Scientist: Which surface of the target does this antibody Fv cover?

Colleague: The target is an acylphosphatase from Hyphomicrobiales, and the Fv covers mainly two helical stretches, where glutamates and glutamines lie beside hydrophobic side chains. All structures and outcomes here are computed, so each verdict comes from a prediction rather than an assay.

Scientist: The target sequence is MIANVIRHVVFRGRVQGVGFRDFVLEEAAQQGLEGWVRNRADRVSVEAVFSGPGDVVATVIEVCRMGPPAARVDALDQRDGTTQELALGQPGSFVRVPTL

The starting design is VH: DVQLQESGPSLVKPSQTLSLTCSVTGDSIKKLFWSWIRKFPGNRLEYMGYVNNSGDTGYNPSLKSRISITRDTSKNQYYLDLNSVTTEDTATYYCANKGGSYWGQGTLVTVSA VL: DIVLTQSPATLSVTPGNSVSLSCRASQSVFIALHWYQQKSHESPRLLIKYAKMLASGIPSRFSGSGSGTDFTLSINSVETEDFGMYFCQQQYGQHNTFGGGTKLEIK

Backbone model:
Amino acid sequence: MIANVIRHVVFRGRVQGVGFRDFVLEEAAQQGLEGWVRNRADRVSVEAVFSGPGDVVATVIEVCRMGPPAARVDALDQRDGTTQELALGQPGSFVRVPTL
Amino acid sequence: DVQLQESGPSLVKPSQTLSLTCSVTGDSIKKLFWSWIRKFPGNRLEYMGYVNNSGDTGYNPSLKSRISITRDTSKNQYYLDLNSVTTEDTATYYCANKGGSYWGQGTLVTVSA
Amino acid sequence: DIVLTQSPATLSVTPGNSVSLSCRASQSVFIALHWYQQKSHESPRLLIKYAKMLASGIPSRFSGSGSGTDFTLSINSVETEDFGMYFCQQQYGQHNTFGGGTKLEIK
């Protein structure tokens, strides 16, 4: 059994208006991860929190870094997330949350 | 324990609409993305399309003028409508979640005059 | 469309031997390449997700490798229950596609 992790990730680049949030949501939800995704008000960042088995979370983050064909991820910042950050979403689901 | 079951007619006449239902038990369909896939005679698989957890869809471009995938979360079911069928639409139709971990048993639909 | 070409079309093997099945994509799908097994009269069964991650309940004799355009499914020491069809699937493009399949049969 691989331990669950919480990861906070900010994707920077051409990541808004190109289907990127939908891509992140699809990848995470299909793997049964908990968490959320949102646009940032800066128009160049998408923020996400992923929770689940560590190897699955890491793989989903790597896939999202490549993104859909219309997107371009120029930089990716990640760190351990907190339970308070995870709580912005809904337990047991991967959801969109409002733009910050 | 998630289970999927296809239901609908096994025989459809050319030019009619093929309508299938996938009934999901063991979890809410709101949590995942749900697909229709078909297998033609000769073992060729074709991905037909999906509906996401917001009710939005993505369709195979070769089918986009004829296909509709919808869902009813109160019944925990999602649906395939394929319009204007021909004998080339004869296949075994599967429902599955988009990630591929849960599949129905498949239902053979024959299109014949 | 992203075309997936599987080779060989048919692979004959004696149980106990190891095999490799190839899937080649017409353009890069990164690691969004998945492998399915389908035995006669059964639904497809997910074996490998994201090129190399073993799906739940799948024996460790199955493994996957590759990225971009060239992918391989390997079966170490084939068992009699492994015979059947094998399909690759990509989920990177806007519309998912399957390969044409490889039939694994007893020699």
């Amino acid at each position: 059994m691989i331990a669950n992790v919480i990861r906070h990730v900010v994707f920077r680049g051409r990541v808004q208006g190109v289907g990127f949030r939908d891509f992140v949501l699809e990848e995470a939800a299909q793997q049964g991860l908990e968490g959320w995704v949102r646009n940032r008000a800066d128009r160049v960042s998408v923020e996400a929190v992923f929770s689940g088995p560590g190897d699955v979370v890491a793989t989903v983050i790597e896939v999202c870094r490549m993104g859909p064909p219309a997107a371009r991820v120029d930089a990716l910042d990640q760190r351990d997330g907190t339970t308070q950050e995870l709580a912005l979403g809904q337990p047991g689901s991967f959801v969109r949350v409002p733009t910050l | 324990d998630v289970q999927l079951q296809e239901s609908g007619p096994s025989l459809v006449k050319p030019s009619q609409t093929l309508s299938l239902t996938c009934s999901v038990t063991g979890d809410s369909i709101k949590k995942l993305f749900w697909s229709w896939i078909r297998k033609f005679p000769g073992n060729r698989l074709e991905y037909m399309g999906y509906v996401n957890n917001s009710g939005d869809t993505g369709y195979n471009p070769s089918l986009k003028s004829r296909i509709s995938i919808t869902r009813d979360t109160s019944k925990n079911q999602y649906y395939l409508d394929l319009n204007s069928v021909t004998t080339e639409d004869t296949a075994t139709y599967y429902c599955a979640n988009k990630g591929g971990s849960y599949w129905g048993q498949g239902t053979l639909v024959t299109v014949s005059a | 469309d992203i075309v997936l070409t599987q080779s060989p079309a048919t692979l004959s093997v004696t149980p106990g031997n190891s095999v490799s099945l190839s899937c080649r994509a017409s353009q890069s799908v990164f690691i969004a390449l998945h492998w399915y097994q389908q035995k006669s009269h059964e639904s497809p069964r997910l074996l490998i997700k994201y090129a190399k991650m073993l799906a739940s309940g799948i024996p460790s004799r199955f493994s996957g490798s590759g990225s971009g355009t060239d992918f391989t499914l390997s079966i170490n020491s084939v068992e009699t229950e492994d015979f059947g069809m094998y399909f690759c699937q990509q989920q990177y493009g806007q519309h998912n596609t399957f390969g044409g399949g490889t039939k694994l049969e007893i020699k």

Where does it make contact?

Colleague: Numbering is sequential along each chain, not by an antibody scheme. Binder residues carry VH or VL, and the rest are the target's. VH Phe33 rests against Leu25, Glu26 and Ala29, while Glu26 takes a hydrogen bond from VH Tyr50 and a salt bridge from VH Lys98. VL Phe30, VL Ile31, VL Tyr50 and VL Met53 cover the helix face from Val56 to Met66.

Scientist: What happens with VH F33L and VL F30W?

Colleague: The pair is predicted to be beneficial, and this design becomes the running best. In CDR-H1, VH Leu33 keeps Glu26 and Ala29 but trades Leu25 for Gln30, and VH Asn52 gains a hydrogen bond to Glu26. In CDR-L1, VL Trp30 covers Glu62, Val63 and Met66, as phenylalanine does. The smaller leucine may fit the helix better, but neither change is isolated.

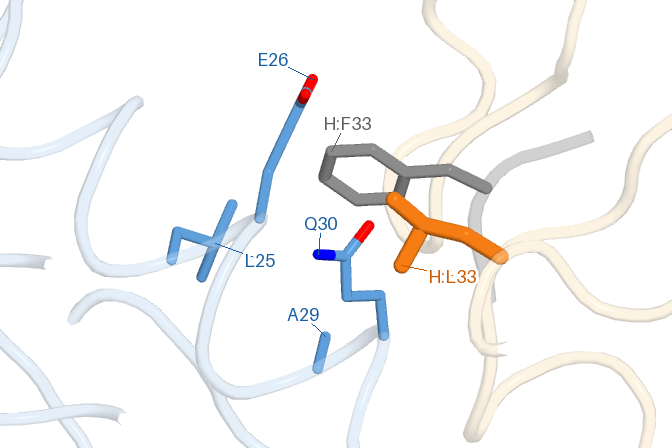
VH F33L beside Leu25, Glu26, Ala29 and Gln30, with the old side chain gray, the new one orange and target residues blue. Throughout, dashed lines are the polar contacts of just the one model drawn; the text follows the consensus of the predictions, so the two can differ.

Scientist: What about VL Y50F with VL Q91Y?

Colleague: That is predicted to be deleterious, so neither is kept. VL Phe50, in CDR-L2, still lies against Gln31, Thr59 and Val63, but lacks the hydroxyl for hydrogen bonding to Glu27 and Gln31. VL Tyr91, in CDR-L3, gives up a hydrogen bond to Gln30 and only grazes Glu27 and Val63. These polar losses probably outweigh new packing between VL Tyr92 and Met66.

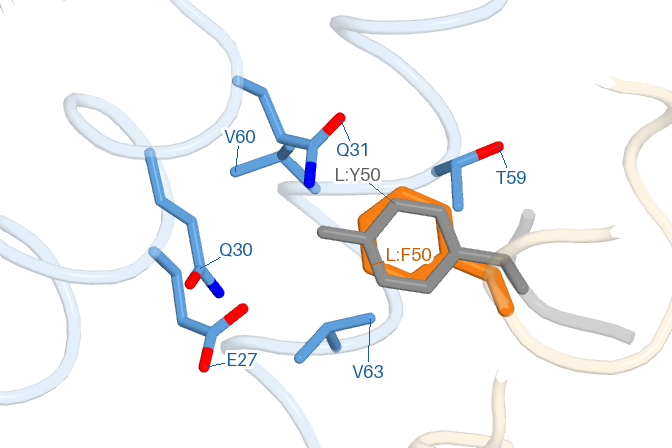
VL Y50F among target Glu27, Gln31, Thr59 and Val63.

Scientist: And VH K31S with VL Y92M?

Colleague: They are predicted to be strongly deleterious and are dropped. Beforehand, VH Lys31 only brushes Ala29, Gly92 and Ser93, and VL Tyr92 skims Met66 and Gly67. The new design cannot be placed reliably, and such light contacts don't explain why.

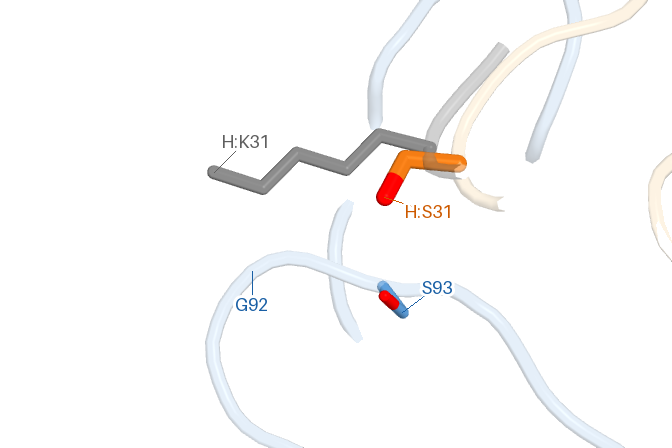
VH K31S, overlaid on the earlier pose, near target Gly92 and Ser93.

Scientist: How does VH K31M do alongside VH G99F?

Colleague: This pair is also predicted to be strongly deleterious, and the running best stands. VH Gly99, in CDR-H3, sits at the edge of Gln30 and Gln31, where a ring may not fit. Losing the charge of VH Lys31 could matter too, but there is no dependable pose to inspect.

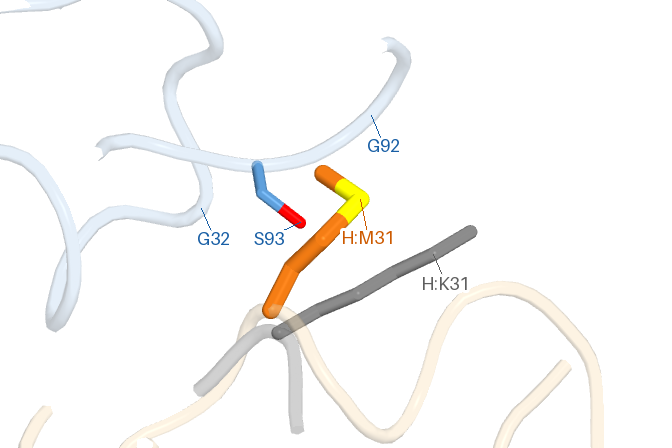
VH K31M, overlaid on the earlier pose, near target Gly32, Gly92 and Ser93.

Scientist: What do VL W30D and VL Q91F do?

Colleague: Their predicted effect is strongly deleterious, so both are discarded. VL Asp30 keeps Met66 but loses the packing against Glu62 and Val63, and its negative charge probably repels nearby Glu62. VL Phe91 cannot hydrogen bond to Gln30, which also loses its bond to VH Lys98, though it gains one to the VH Gly99 backbone.

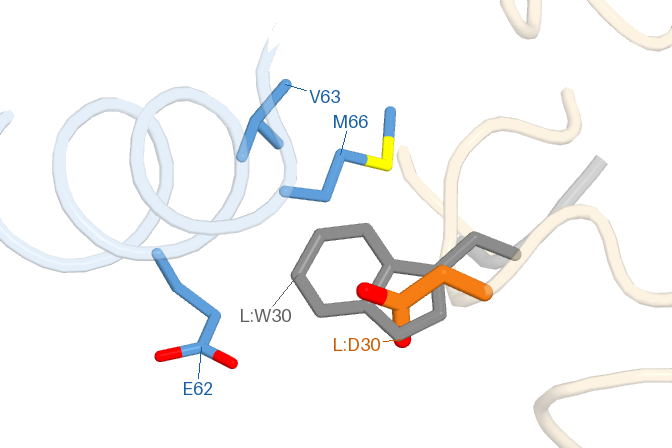
VL W30D beside target Glu62, Val63 and Met66.

Scientist: What about VH L32Q with VL W30F?

Colleague: These are predicted to be beneficial, and both enter the running best. VH Leu32 lightly touches Ala29, Gln30 and Gly32, whereas glutamine there has no lasting contact. The restored VL Phe30 covers the same residues as tryptophan, and VH Leu33 stops packing against Gln30. The contacts don't account for the gain.

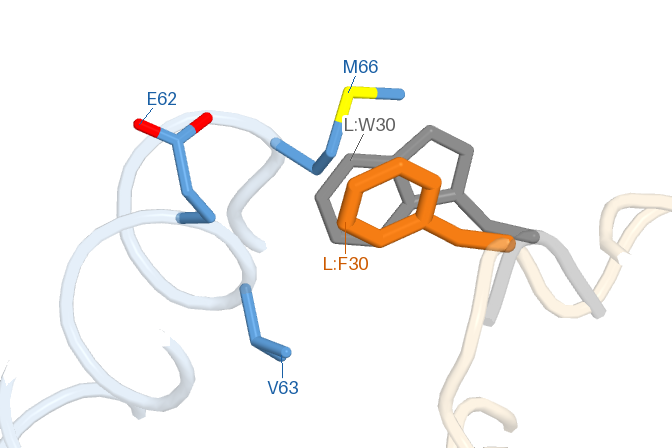
VL W30F beside target Glu62, Val63 and Met66.

Scientist: And VL F30A with VL Y50Q?

Colleague: The prediction is strongly deleterious, and neither carries forward. The changes remove the rings that flank Val63 and reach Met66 and Thr59, along with the hydroxyl serving Glu27 and Gln31. No reliable pose emerges, plausibly because alanine and glutamine cover this hydrophobic patch poorly.

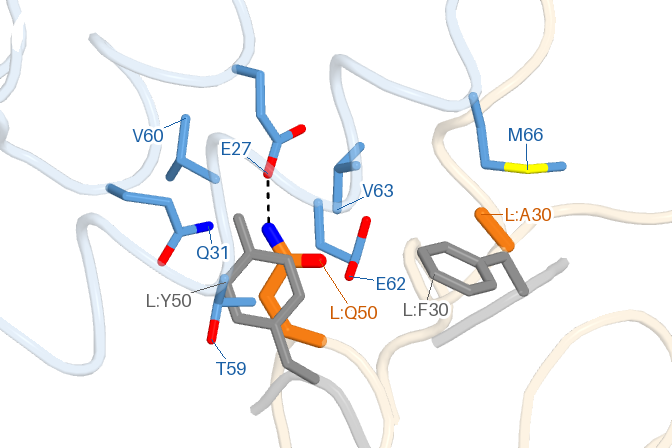
VL Y50Q and VL F30A with target Glu27, Gln31, Thr59, Val63 and Met66.

Scientist: How do VH N53L and VH G99R fare?

Colleague: They are predicted to be strongly deleterious and are set aside. In CDR-H2, VH Leu53 swaps asparagine's hydrogen bond to the Phe94 backbone for packing against Leu25 and Ala29. VH Arg99 presses against Gln30 and Gln31, while VL Gln91 loses its bond to Gln30, and VH Leu33 and VH Tyr50 lose some packing. The added bulk seems to displace more useful contacts.

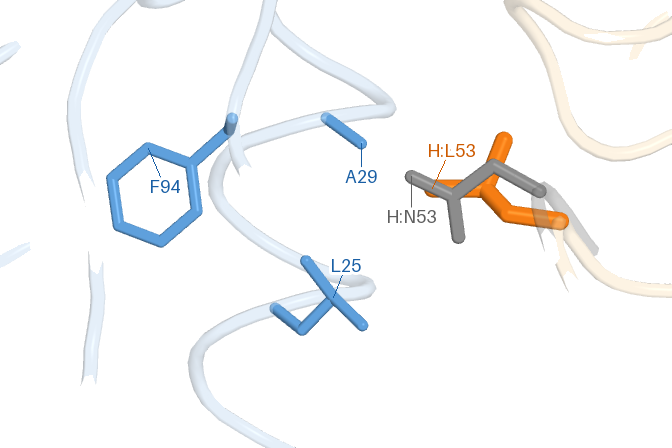
VH N53L near target Leu25, Ala29 and Phe94.

Scientist: What comes of VH L33I plus VH Y50K?

Colleague: That combination is predicted to be deleterious, leaving the running best unchanged. VH Ile33 keeps Glu26 but loses Ala29. VH Lys50 replaces tyrosine's hydrogen bond and packing at Glu26 with a salt bridge, and VH Lys98 also bridges to Glu26, giving up its bond to Gln30. Exposed charge pairs may not repay the lost fit.

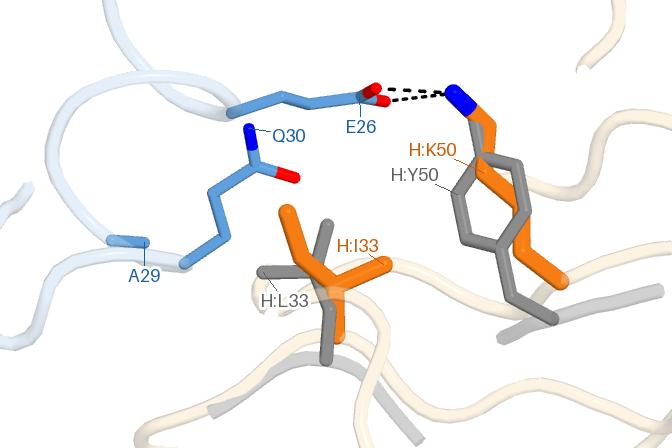
VH L33I and VH Y50K with target Glu26, Ala29 and Gln30.

Scientist: Suppose VH N53L comes with VH K31H instead?

Colleague: This is predicted to be deleterious and is not kept. VH His31 makes the same faint contacts as lysine, VH Leu53 again exchanges the Phe94 bond for hydrophobic contact, and VH Lys98 loses its packing against Gln30. The milder setback hints that VH Arg99 adds harm in the earlier pairing.

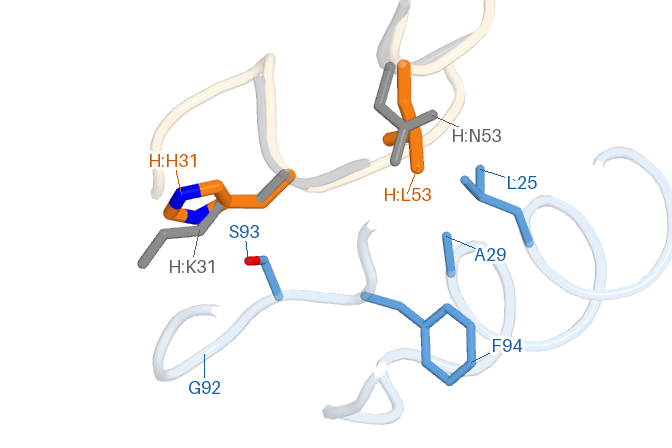
VH N53L and VH K31H near target Leu25, Ala29, Gly92, Ser93 and Phe94.

Scientist: And VH L33R with VH G99D?

Colleague: Together they are predicted to be strongly deleterious, so both go. VH Arg33 loses leucine's hold on Glu26 and Ala29, while VH Asp99, like glycine, hardly reaches Gln30. The binder shifts: VH Tyr50 leaves Glu26, and VH Lys98 trades its Gln30 bond for salt bridges to Glu26 and Glu27. Again, charge pairing apparently fails to compensate.

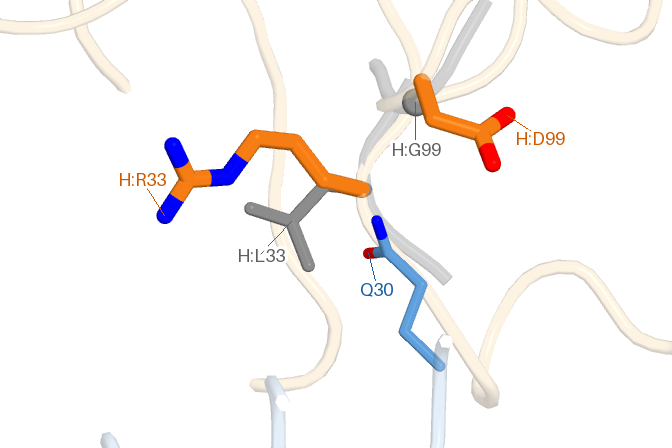
VH L33R and VH G99D near target Gln30, with the old binder overlaid on the new pose.

Scientist: What about VH D56S and VL Q91F?

Colleague: They are predicted to be deleterious, and the running best holds. VH position 56 has no stable target contact either way. VL Phe91 loses glutamine's hydrogen bond to Gln30 and merely grazes Glu27. That is the likelier cause, since every design with a ring there ranks lower, though always with another change.

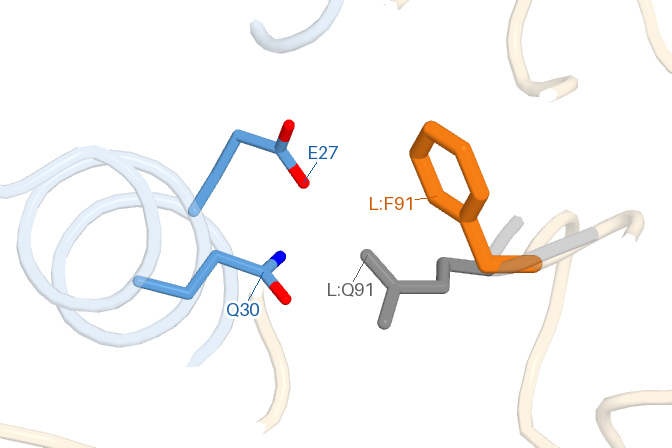
VL Q91F beside target Glu27 and Gln30.

Scientist: How about VH L33G with VL I31Y?

Colleague: The pair is predicted to be strongly deleterious and is dropped. Glycine removes the side chain lying against Glu26 and Ala29, and tyrosine may be too large where VL Ile31 meets Val63. Without a trustworthy pose, both explanations are tentative.

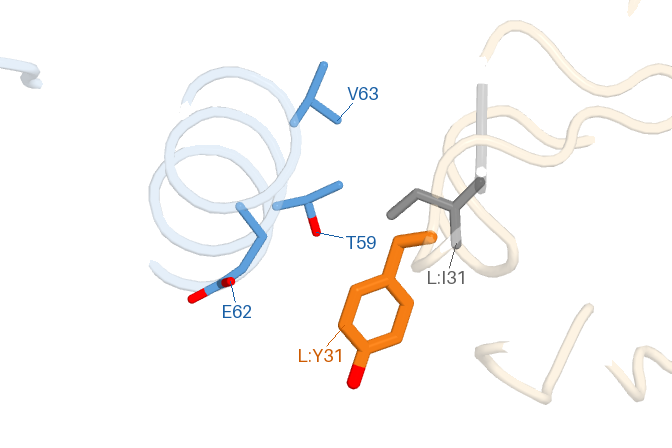
VL I31Y near target Thr59, Glu62 and Val63.

Scientist: What follows from VH Y50N and VH K98Q?

Colleague: A strongly deleterious effect is predicted, so neither stays. In the running best, VH Tyr50 packs against and hydrogen bonds to Glu26, and VH Lys98 does likewise with Gln30. The new design's placement is uncertain, but the shorter amides may fall short, and a positive charge disappears beside an acidic helix.

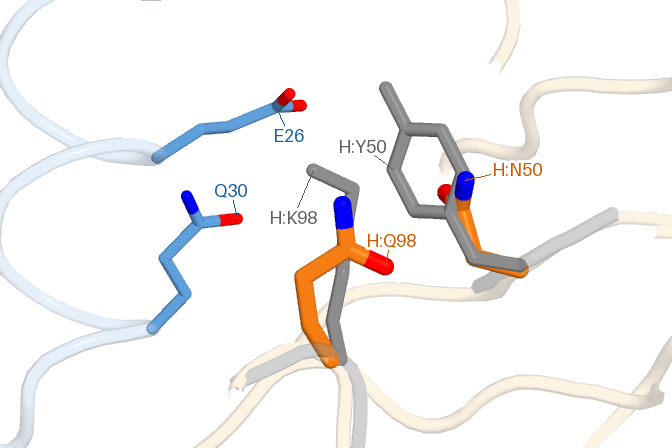
VH K98Q and VH Y50N, overlaid on the earlier pose, with target Glu26 and Gln30.

Scientist: And VH G58V with VH G99K?

Colleague: These are predicted to be strongly deleterious and are left behind. VH position 58 still has no settled target contact, and VH Lys99 turns a faint touch on Gln30 into packing. Contacts don't explain the drop; perhaps one or both glycines allow a backbone shape that larger residues resist.

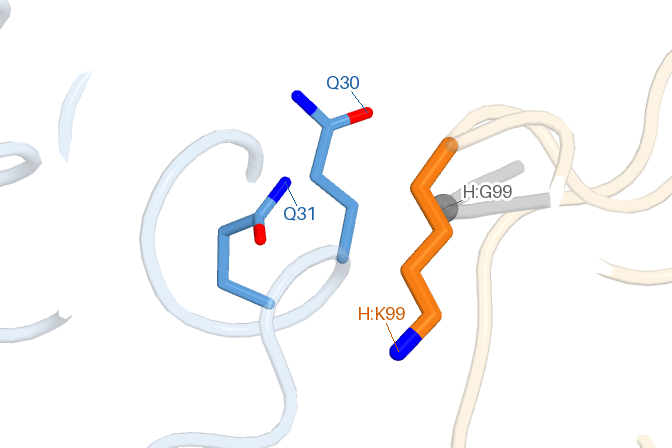
VH G99K beside target Gln30 and Gln31.

Scientist: What do VH N52Q and VL Y92V give?

Colleague: They are predicted to be deleterious and are not adopted. VH Gln52 loses asparagine's hydrogen bond to Glu26, possibly because the longer side chain misplaces the amide. VL Val92 loses tyrosine's bond to the Gly67 backbone, and the bond from VL Gln91 to Gln30 also disappears.

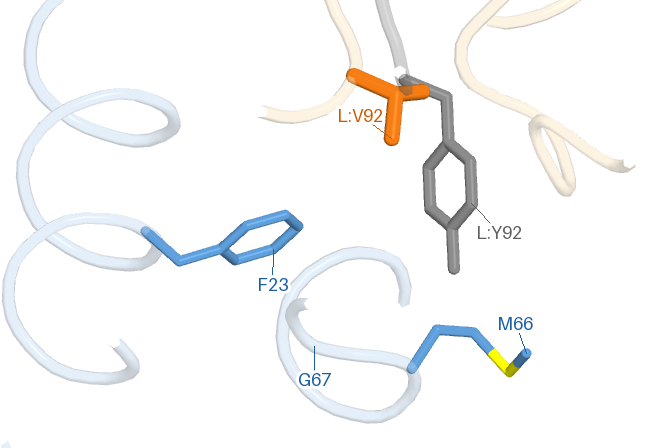
VL Y92V near target Phe23, Met66 and Gly67.

Scientist: Which design is best overall?

Colleague: The one carrying VH L32Q and VH F33L, with VL back at its starting sequence: VH: DVQLQESGPSLVKPSQTLSLTCSVTGDSIKKQLWSWIRKFPGNRLEYMGYVNNSGDTGYNPSLKSRISITRDTSKNQYYLDLNSVTTEDTATYYCANKGGSYWGQGTLVTVSA VL: DIVLTQSPATLSVTPGNSVSLSCRASQSVFIALHWYQQKSHESPRLLIKYAKMLASGIPSRFSGSGSGTDFTLSINSVETEDFGMYFCQQQYGQHNTFGGGTKLEIK

It is predicted to be far better than the start, with moderate confidence in the modelled interface. Neither change is examined alone, so the credit goes to the pair.

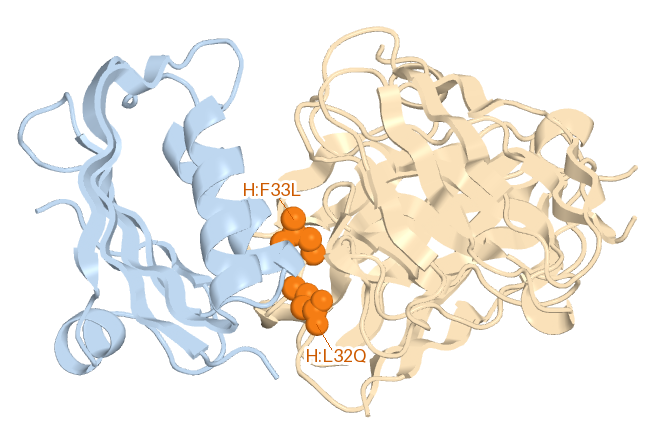
The whole final complex, target pale blue and binder pale orange, with VH L32Q and VH F33L as orange spheres.

Scientist: So what does this target want from a binder?

Colleague: The predictions favor hydrogen bonding along one helix and hydrophobic cover on the other. On the polar side, VH Tyr50 and VH Asn52 meet Glu26, VH Lys98 and VL Gln91 meet Gln30, VL Tyr50 links Glu27 and Gln31, and framework VL Lys49 also bonds to Gln31. A medium-sized hydrophobic side chain, VH Leu33, suits Glu26 and Ala29, with polar VH Gln32 beside it.

On the other helix, they favor the rings of VL Phe30 and VL Tyr50, plus VL Ile31, around Val63, with VL Met53 over Val56 and Thr59. At the edges, VH Asn53 and VL Tyr92 hydrogen bond to the backbones of Phe94 and Gly67.

Although the evidence comes from paired changes, it argues against acidic or tiny residues at VL 30, rings at VL 91, replacing VH Gly99 or VH Lys31, and trading existing hydrogen bonds for extra bulk or salt bridges.